# Nanobody substitutions against a YME1L1-like protease

The target is an ATP-dependent zinc metalloprotease, YME1L1-like, from Laurasiatheria, possibly a single domain of it.

Target sequence: MQVTVPRPDVKGGTEILKWYLNKIKFDQSVDPEIIARGTVGFSGAELENLVNQAVLKAAVDEKEMVTMKELEFSKDKILIGHECRSMEIDNKNKTITAYHESGHTI

Starting nanobody: QVQLVESGGGVVQPGRSLRLSCAASGSTSGILPMGWYRQAPGKQRELVASIGLRLPGTNYADSVKGRFTISRDNSKNTMYLQMNSLKPEDTAVYYCYAEVAVSVRPLLLETYDYWGQGTQVTVSS

Numbering is sequential along each chain, with no antibody scheme. The site includes the target's helical stretch K18 to K23, its I24 to F26 loop, P32, and a patch formed by V55, A58, A59, E64 and M65. The nanobody reaches it mainly through its CDR2 and CDR3 loops.

Every structure and binding outcome here is computed rather than measured. Substitutions are always in the binder, and each variant is compared with the reference, the best design so far.

## L to Y at position 107, L to G at position 108

In CDR3, L107 pairs backbones with target K25 and rests on the patch around target A59. L108 grazes target K23 to K25 and V55. Do these substitutions damage the interface?

Prediction: Yes, binding likely suffers. No reliable pose emerges. Tyrosine may crowd the patch or glycine may loosen the loop; the pair cannot distinguish these.

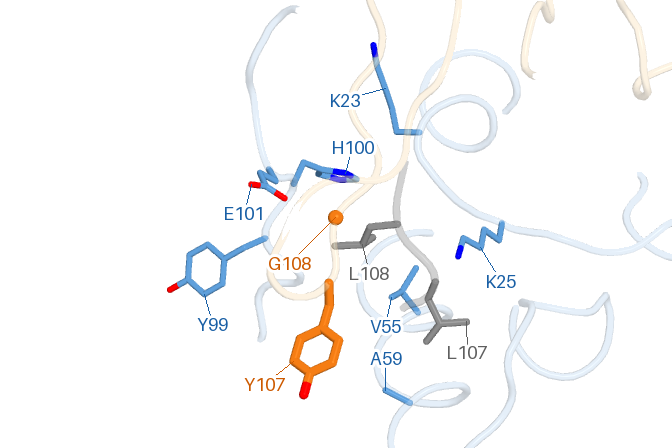
Positions 107 (L to Y) and 108 (L to G) near target K23, K25, V55 and A59, with old side chains gray, new ones orange and the target blue. These views use one predicted model apiece and draw its polar contacts as dashes; only those that persist from model to model count as bonds in the text.

## L to V at position 55, Y to N at position 112

CDR2's L55 nestles against target K18, L21, F26 and P32, while CDR3's Y112 makes no lasting contact. Does this variant lose or gain affinity?

Prediction: It is expected to lose affinity. Its placement is uncertain, perhaps because the shorter valine underfills this largely hydrophobic pocket.

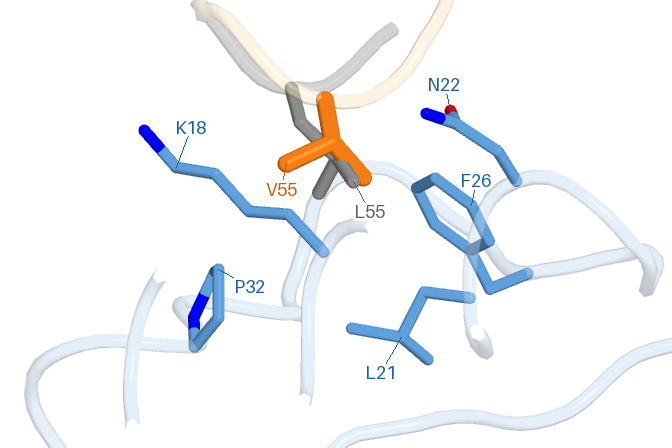
L to V at position 55, beside target K18, L21, F26 and P32.

## V to I at position 102, L to Y at position 107

V102 in CDR3 has no regular target partner, and L107 covers the A59 patch. Would you keep this variant or drop it?

Prediction: Drop it; modelled binding suffers. With no dependable pose, contacts cannot explain why.

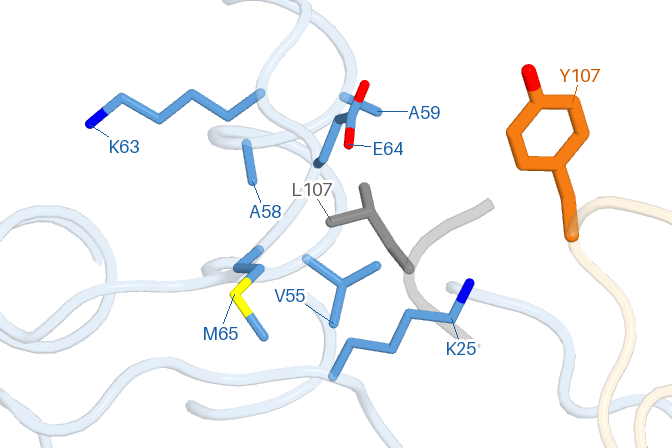
L to Y at position 107, near target K25, A59 and M65.

## P to S at position 33, L to Y at position 107

P33 in CDR1 only brushes target N22, and L107 lies on the A59 patch. Does this pair bring about stronger binding?

Prediction: Yes, stronger binding is expected, and this becomes the reference. Y107 retains leucine's contacts and adds packing and a backbone hydrogen bond at target K63. S33 makes no lasting contact. Binder R54 loses its bond to target N22, and binder E99 its salt bridge to target K23. Tyrosine's ring and hydroxyl seem to suit the patch, but its earlier losses suggest that the accompanying substitution matters.

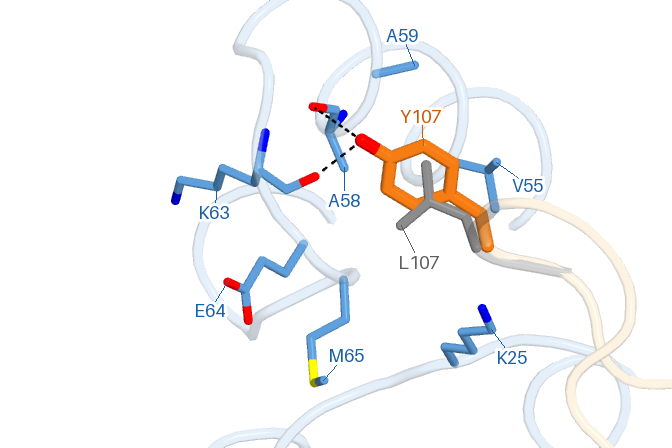
L to Y at position 107, with target A58, A59, K63 and M65.

## S to G at position 103, Y to G at position 107

CDR3's S103 hydrogen-bonds to target K25, and Y107 spans the patch out to target K63. Is the interface harmed?

Prediction: Yes, binding likely suffers badly. No credible pose remains. Removing both side chains probably uncovers the patch and slackens CDR3.

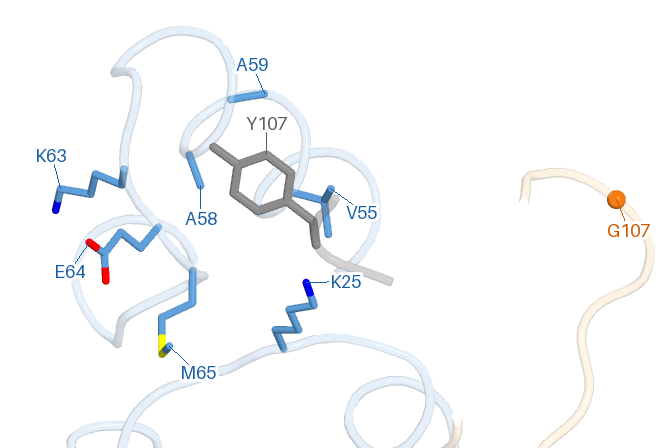
Y to G at position 107, near target V55, A59 and K63.

## G to E at position 52, G to L at position 57

In CDR2, G52 has no regular partner and G57 skims target K18. Does affinity fall or rise?

Prediction: Computed affinity rises, making this the reference. E52 packs against target N22, and L57 against target E15 and W19. Binder R54 and L55 gain hydrogen bonds with N22, while binder L32 leaves it and S103 releases target K25. Covering more of the helix plausibly helps, though neither substitution is tested alone.

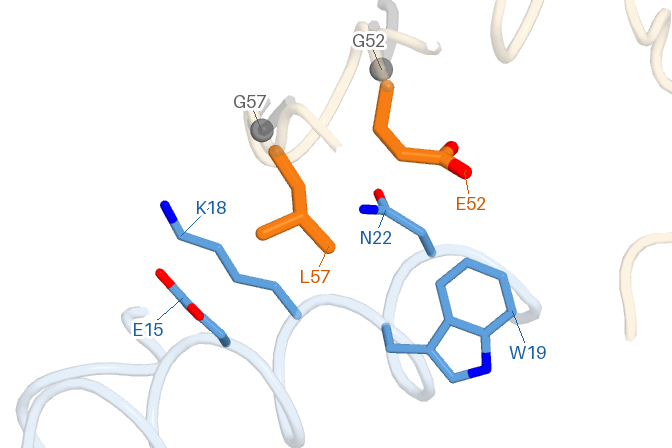
Positions 57 (G to L) and 52 (G to E), with target E15, W19 and N22.

## R to Y at position 54, L to E at position 109

CDR2's R54 hydrogen-bonds to the backbone of target L21, N22 and I24 and leans on N22 and F26. CDR3's L109 pairs backbones with target K23 and lies along K23 to K25. Keep or drop?

Prediction: Drop it; predicted binding suffers severely, with no trustworthy pose. Tyrosine cannot reproduce arginine's fan of hydrogen bonds, and glutamate may sacrifice hydrophobic packing despite the nearby lysines.

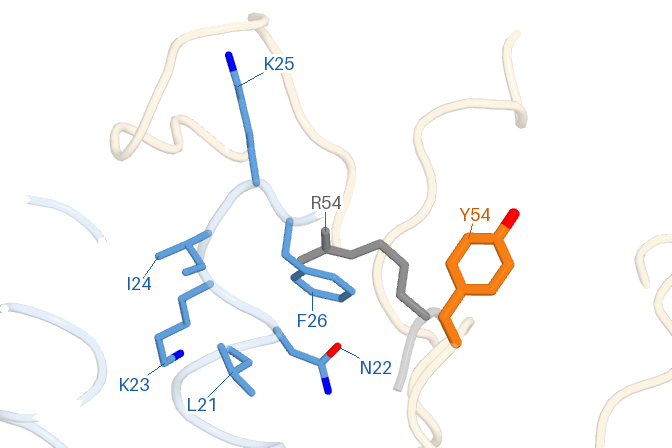
R to Y at position 54, near target L21, N22, I24 and F26.

## L to I at position 55, R to Q at position 105

L55 fills its pocket and bonds through its backbone to target N22. CDR3's R105 grazes target K25. Does stronger binding result?

Prediction: No, modelled binding weakens sharply, and the pose is unresolved. Like valine, isoleucine branches next to the backbone and may fit poorly, although Q105 could contribute.

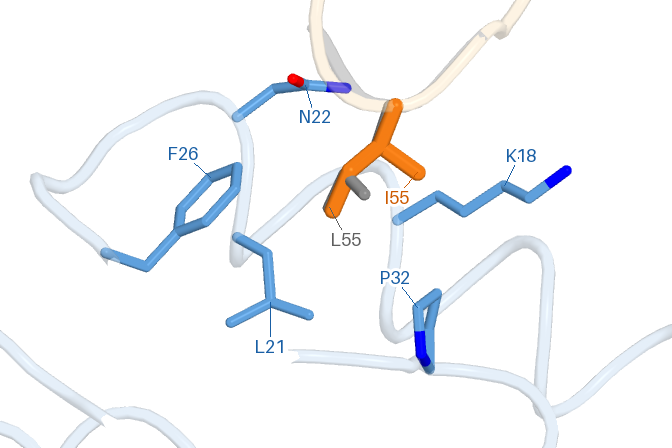
L to I at position 55, beside target L21, F26 and P32.

## P to Q at position 56, L to F at position 57

The backbone of CDR2's P56 hydrogen-bonds to target K18, and L57 rests on target E15 and W19. Do these changes damage the interface?

Prediction: Yes, binding likely suffers greatly. Q56 loses the bond, F57 shifts onto K18, and binder L55 loses its packing with target L21 and its bond to N22. Losing proline's rigidity or adding a ring may displace the loop.

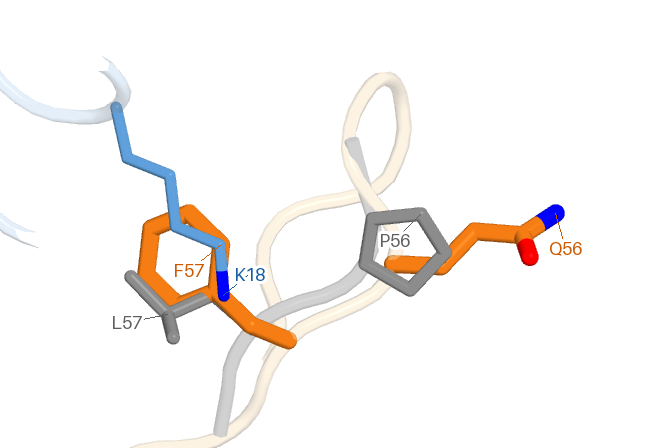
Positions 57 (L to F) and 56 (P to Q), beside target K18.

## R to Q at position 54, V to M at position 104

R54 bonds to the target backbone around N22, whereas CDR3's V104 has no persistent contact. Is affinity lost or gained?

Prediction: A loss is expected. Q54 retains only packing on target F26, and M104 finds no partner. Glutamine is probably too short, and has too few donors, to replace arginine.

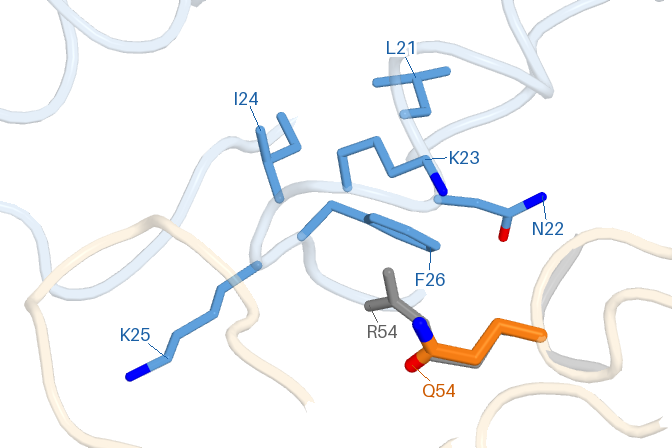
R to Q at position 54, with target N22, I24 and F26.

## E to R at position 52, L to W at position 55

E52 lies against target N22, and L55 occupies the pocket by target F26. Would you keep this variant?

Prediction: Drop it; computed binding is far poorer, with no settled pose. Tryptophan may overfill the pocket, and arginine brings positive charge toward a lysine-rich surface.

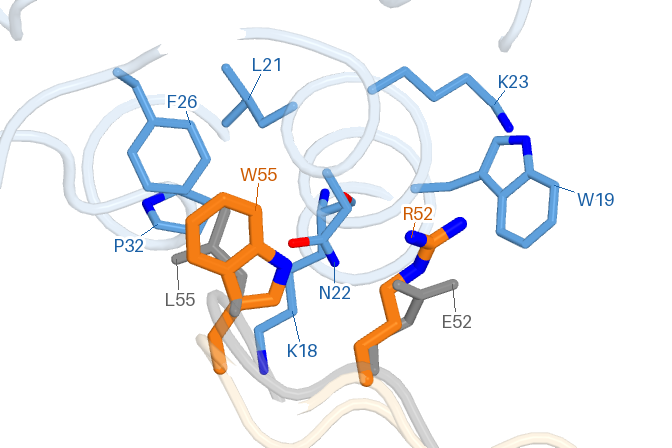
Positions 55 (L to W) and 52 (E to R), near target K18, N22 and F26.

## L to G at position 57, Y to L at position 107

L57 covers target E15 and W19, and Y107 reaches target K63. Does restoring the starting residues strengthen binding?

Prediction: No, binding is expected to weaken greatly. Those contacts vanish, as do binder E52's packing and L55's hydrogen bond at target N22. Binder R54 and S103 gain bonds to target N22 and K25 respectively, apparently too little compensation. At least one of the larger side chains seems important.

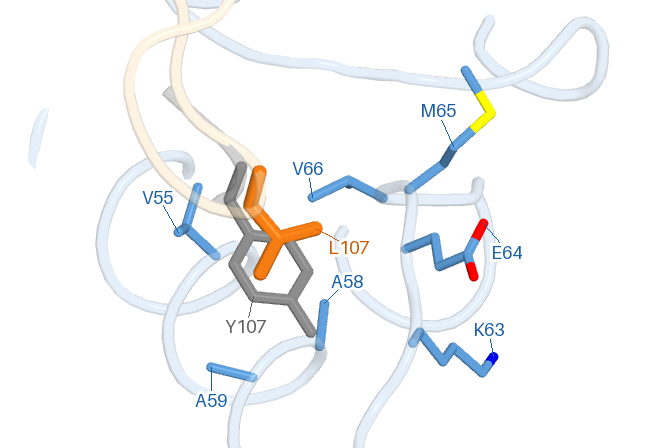
Y to L at position 107, with target A59, K63 and M65.

## P to L at position 106, Y to E at position 112

Neither CDR3 residue touches the target consistently. Does replacing them damage the interface?

Prediction: No, it likely benefits binding greatly, and this becomes the reference. L106 just brushes target V55, E112 has no partner, and binder V104 now packs against target K25. These contacts hardly explain so large a gain. Removing proline may let the loop settle, or negative charge may complement the target's lysines.

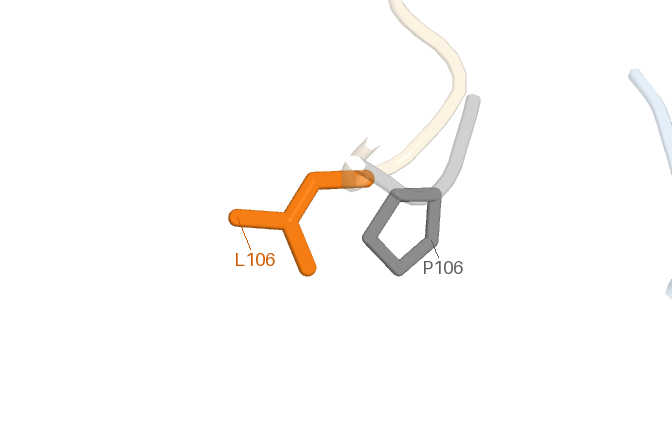
P to L at position 106, with no target residue close enough to draw.

## T to V at position 28, A to N at position 101

T28 in CDR1 and A101 in CDR3 both lack regular contacts. Does the variant lose or gain affinity?

Prediction: It loses modelled affinity. Neither new residue engages the target. Binder R105 gains a backbone bond to target K25, but V104 stops packing on K25 and R54 on target N22, suggesting an indirect loop shift.

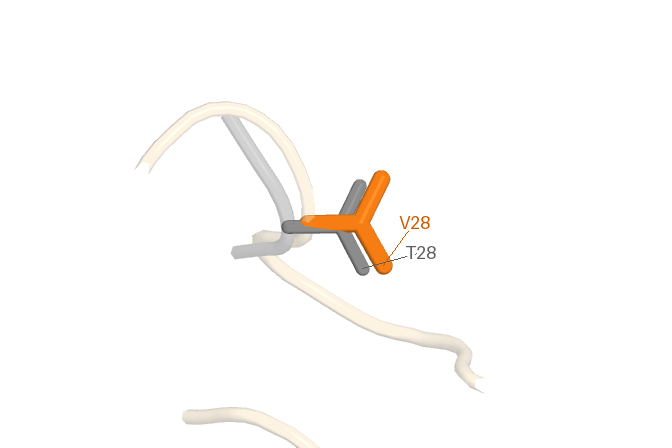
T to V at position 28, with no target residue in range.

## G to S at position 30, L to I at position 53

Neither CDR1's G30 nor CDR2's L53 has a lasting target partner. Keep or drop?

Prediction: Either way; computed binding barely shifts, so the reference stays. Both positions remain uninvolved, which may explain the tolerance, though binder R54 loses its packing on target N22.

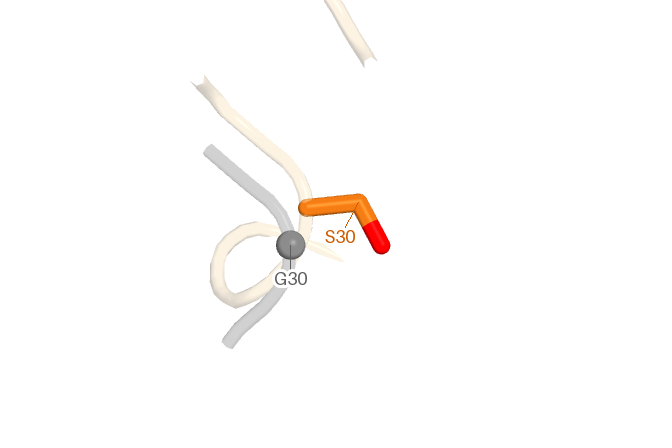
G to S at position 30, with no target residue nearby.

## L to I at position 53, A to N at position 101

L53 and A101 make no sustained contact. Does this combination bind more strongly?

Prediction: No, predicted binding weakens. Neither new residue gains a partner, and binder V104 again leaves target K25. N101 is the likelier cause, since both variants carrying it lose ground and I53 was tolerated in another pairing.

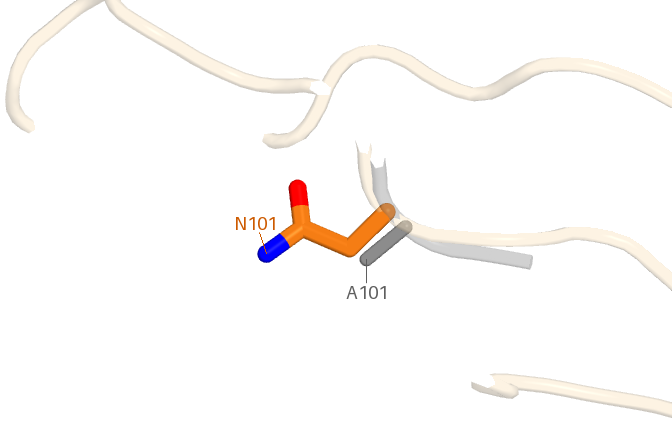
A to N at position 101, with no target residue close enough to show.

## R to F at position 54, L to Y at position 57

In this reference, R54 bonds to the backbone of target N22 and I24, and L57 rests on target E15 and W19. Is the interface damaged?

Prediction: Yes, binding likely suffers heavily, and no convincing pose appears. Phenylalanine's side chain cannot donate hydrogen bonds, and a ring at position 57 may again fit poorly.

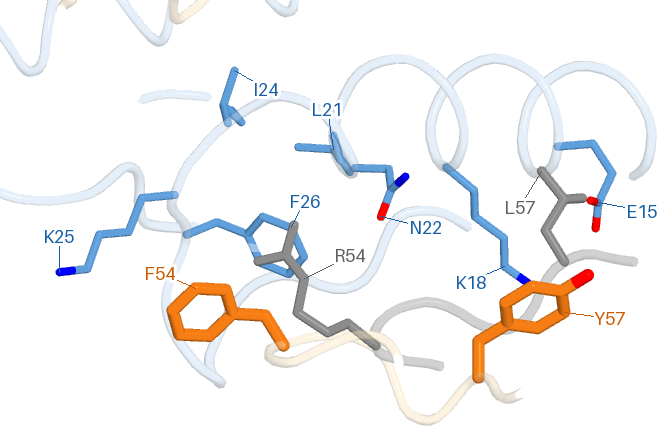
Positions 54 (R to F) and 57 (L to Y), with target E15, K18, N22 and F26.

## R to K at position 54, L to I at position 108

R54 holds the target backbone and leans on target N22 and F26, while L108 skims target K23 and I24. Does affinity fall or rise?

Prediction: It is expected to fall steeply. I108 makes the same light contacts, but K54 keeps only F26. Positive charge seems insufficient without arginine's broad guanidinium group.

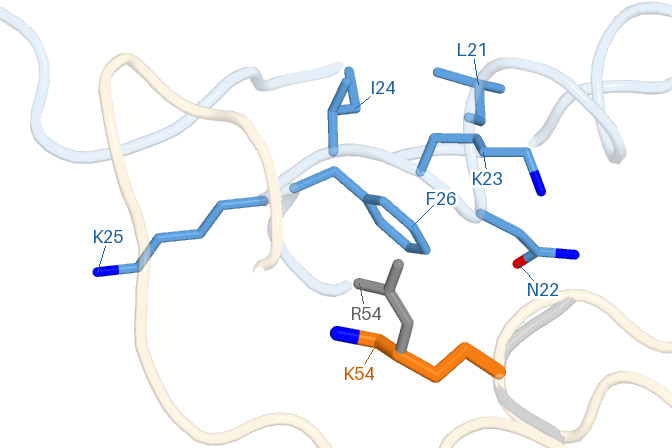
R to K at position 54, beside target N22, I24 and F26.

## R to I at position 54, Y to W at position 107

R54 bonds to target N22 and I24, and Y107 now hydrogen-bonds to the backbone of target A58, A59 and K63. Would you keep this variant?

Prediction: Drop it; modelled binding suffers greatly. I54 touches only target F26. W107 retains its bonds to target K25 and K63 but loses those to A58 and A59, along with packing on V55 and A58. Lost hydrogen bonds at either position could be responsible.

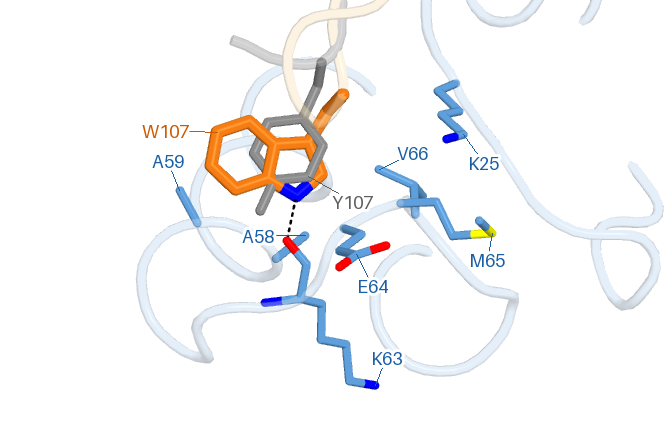
Y to W at position 107, with target A58, A59, K63 and M65.

## What this target wants

The best design carries S33, E52, L57, L106, Y107 and E112. It has a confidently modelled interface and is predicted to bind far better than the start.

Final sequence: QVQLVESGGGVVQPGRSLRLSCAASGSTSGILSMGWYRQAPGKQRELVASIELRLPLTNYADSVKGRFTISRDNSKNTMYLQMNSLKPEDTAVYYCYAEVAVSVRLYLLETEDYWGQGTQVTVSS

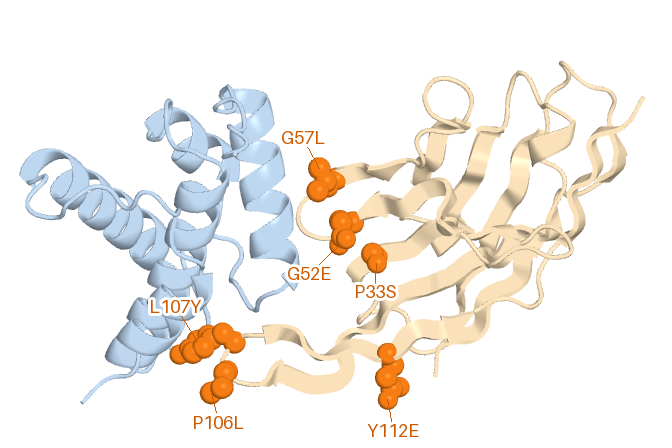
The final complex, target pale blue and binder pale orange, with side chains that differ from the start as orange spheres.

In CDR2, the predictions favor arginine at position 54 to bond with the target backbone, and leucine at position 55 to fill the pocket by target F26. They also favor P56 by target K18, E52 against target N22, and L57 over target E15 and W19.

In CDR3, they favor backbone pairing with target K25 and K23 through Y107 and L109, with tyrosine covering the A59 patch and bonding to its backbone. Binder V104 adds packing on K25. L106 and E112 are favored together, despite little direct contact.

Because substitutions come in pairs, individual credit remains uncertain. The predictions argue against replacing R54, even with lysine, and against valine, isoleucine or tryptophan at position 55, rings at position 57, glycine at position 107 and asparagine at position 101.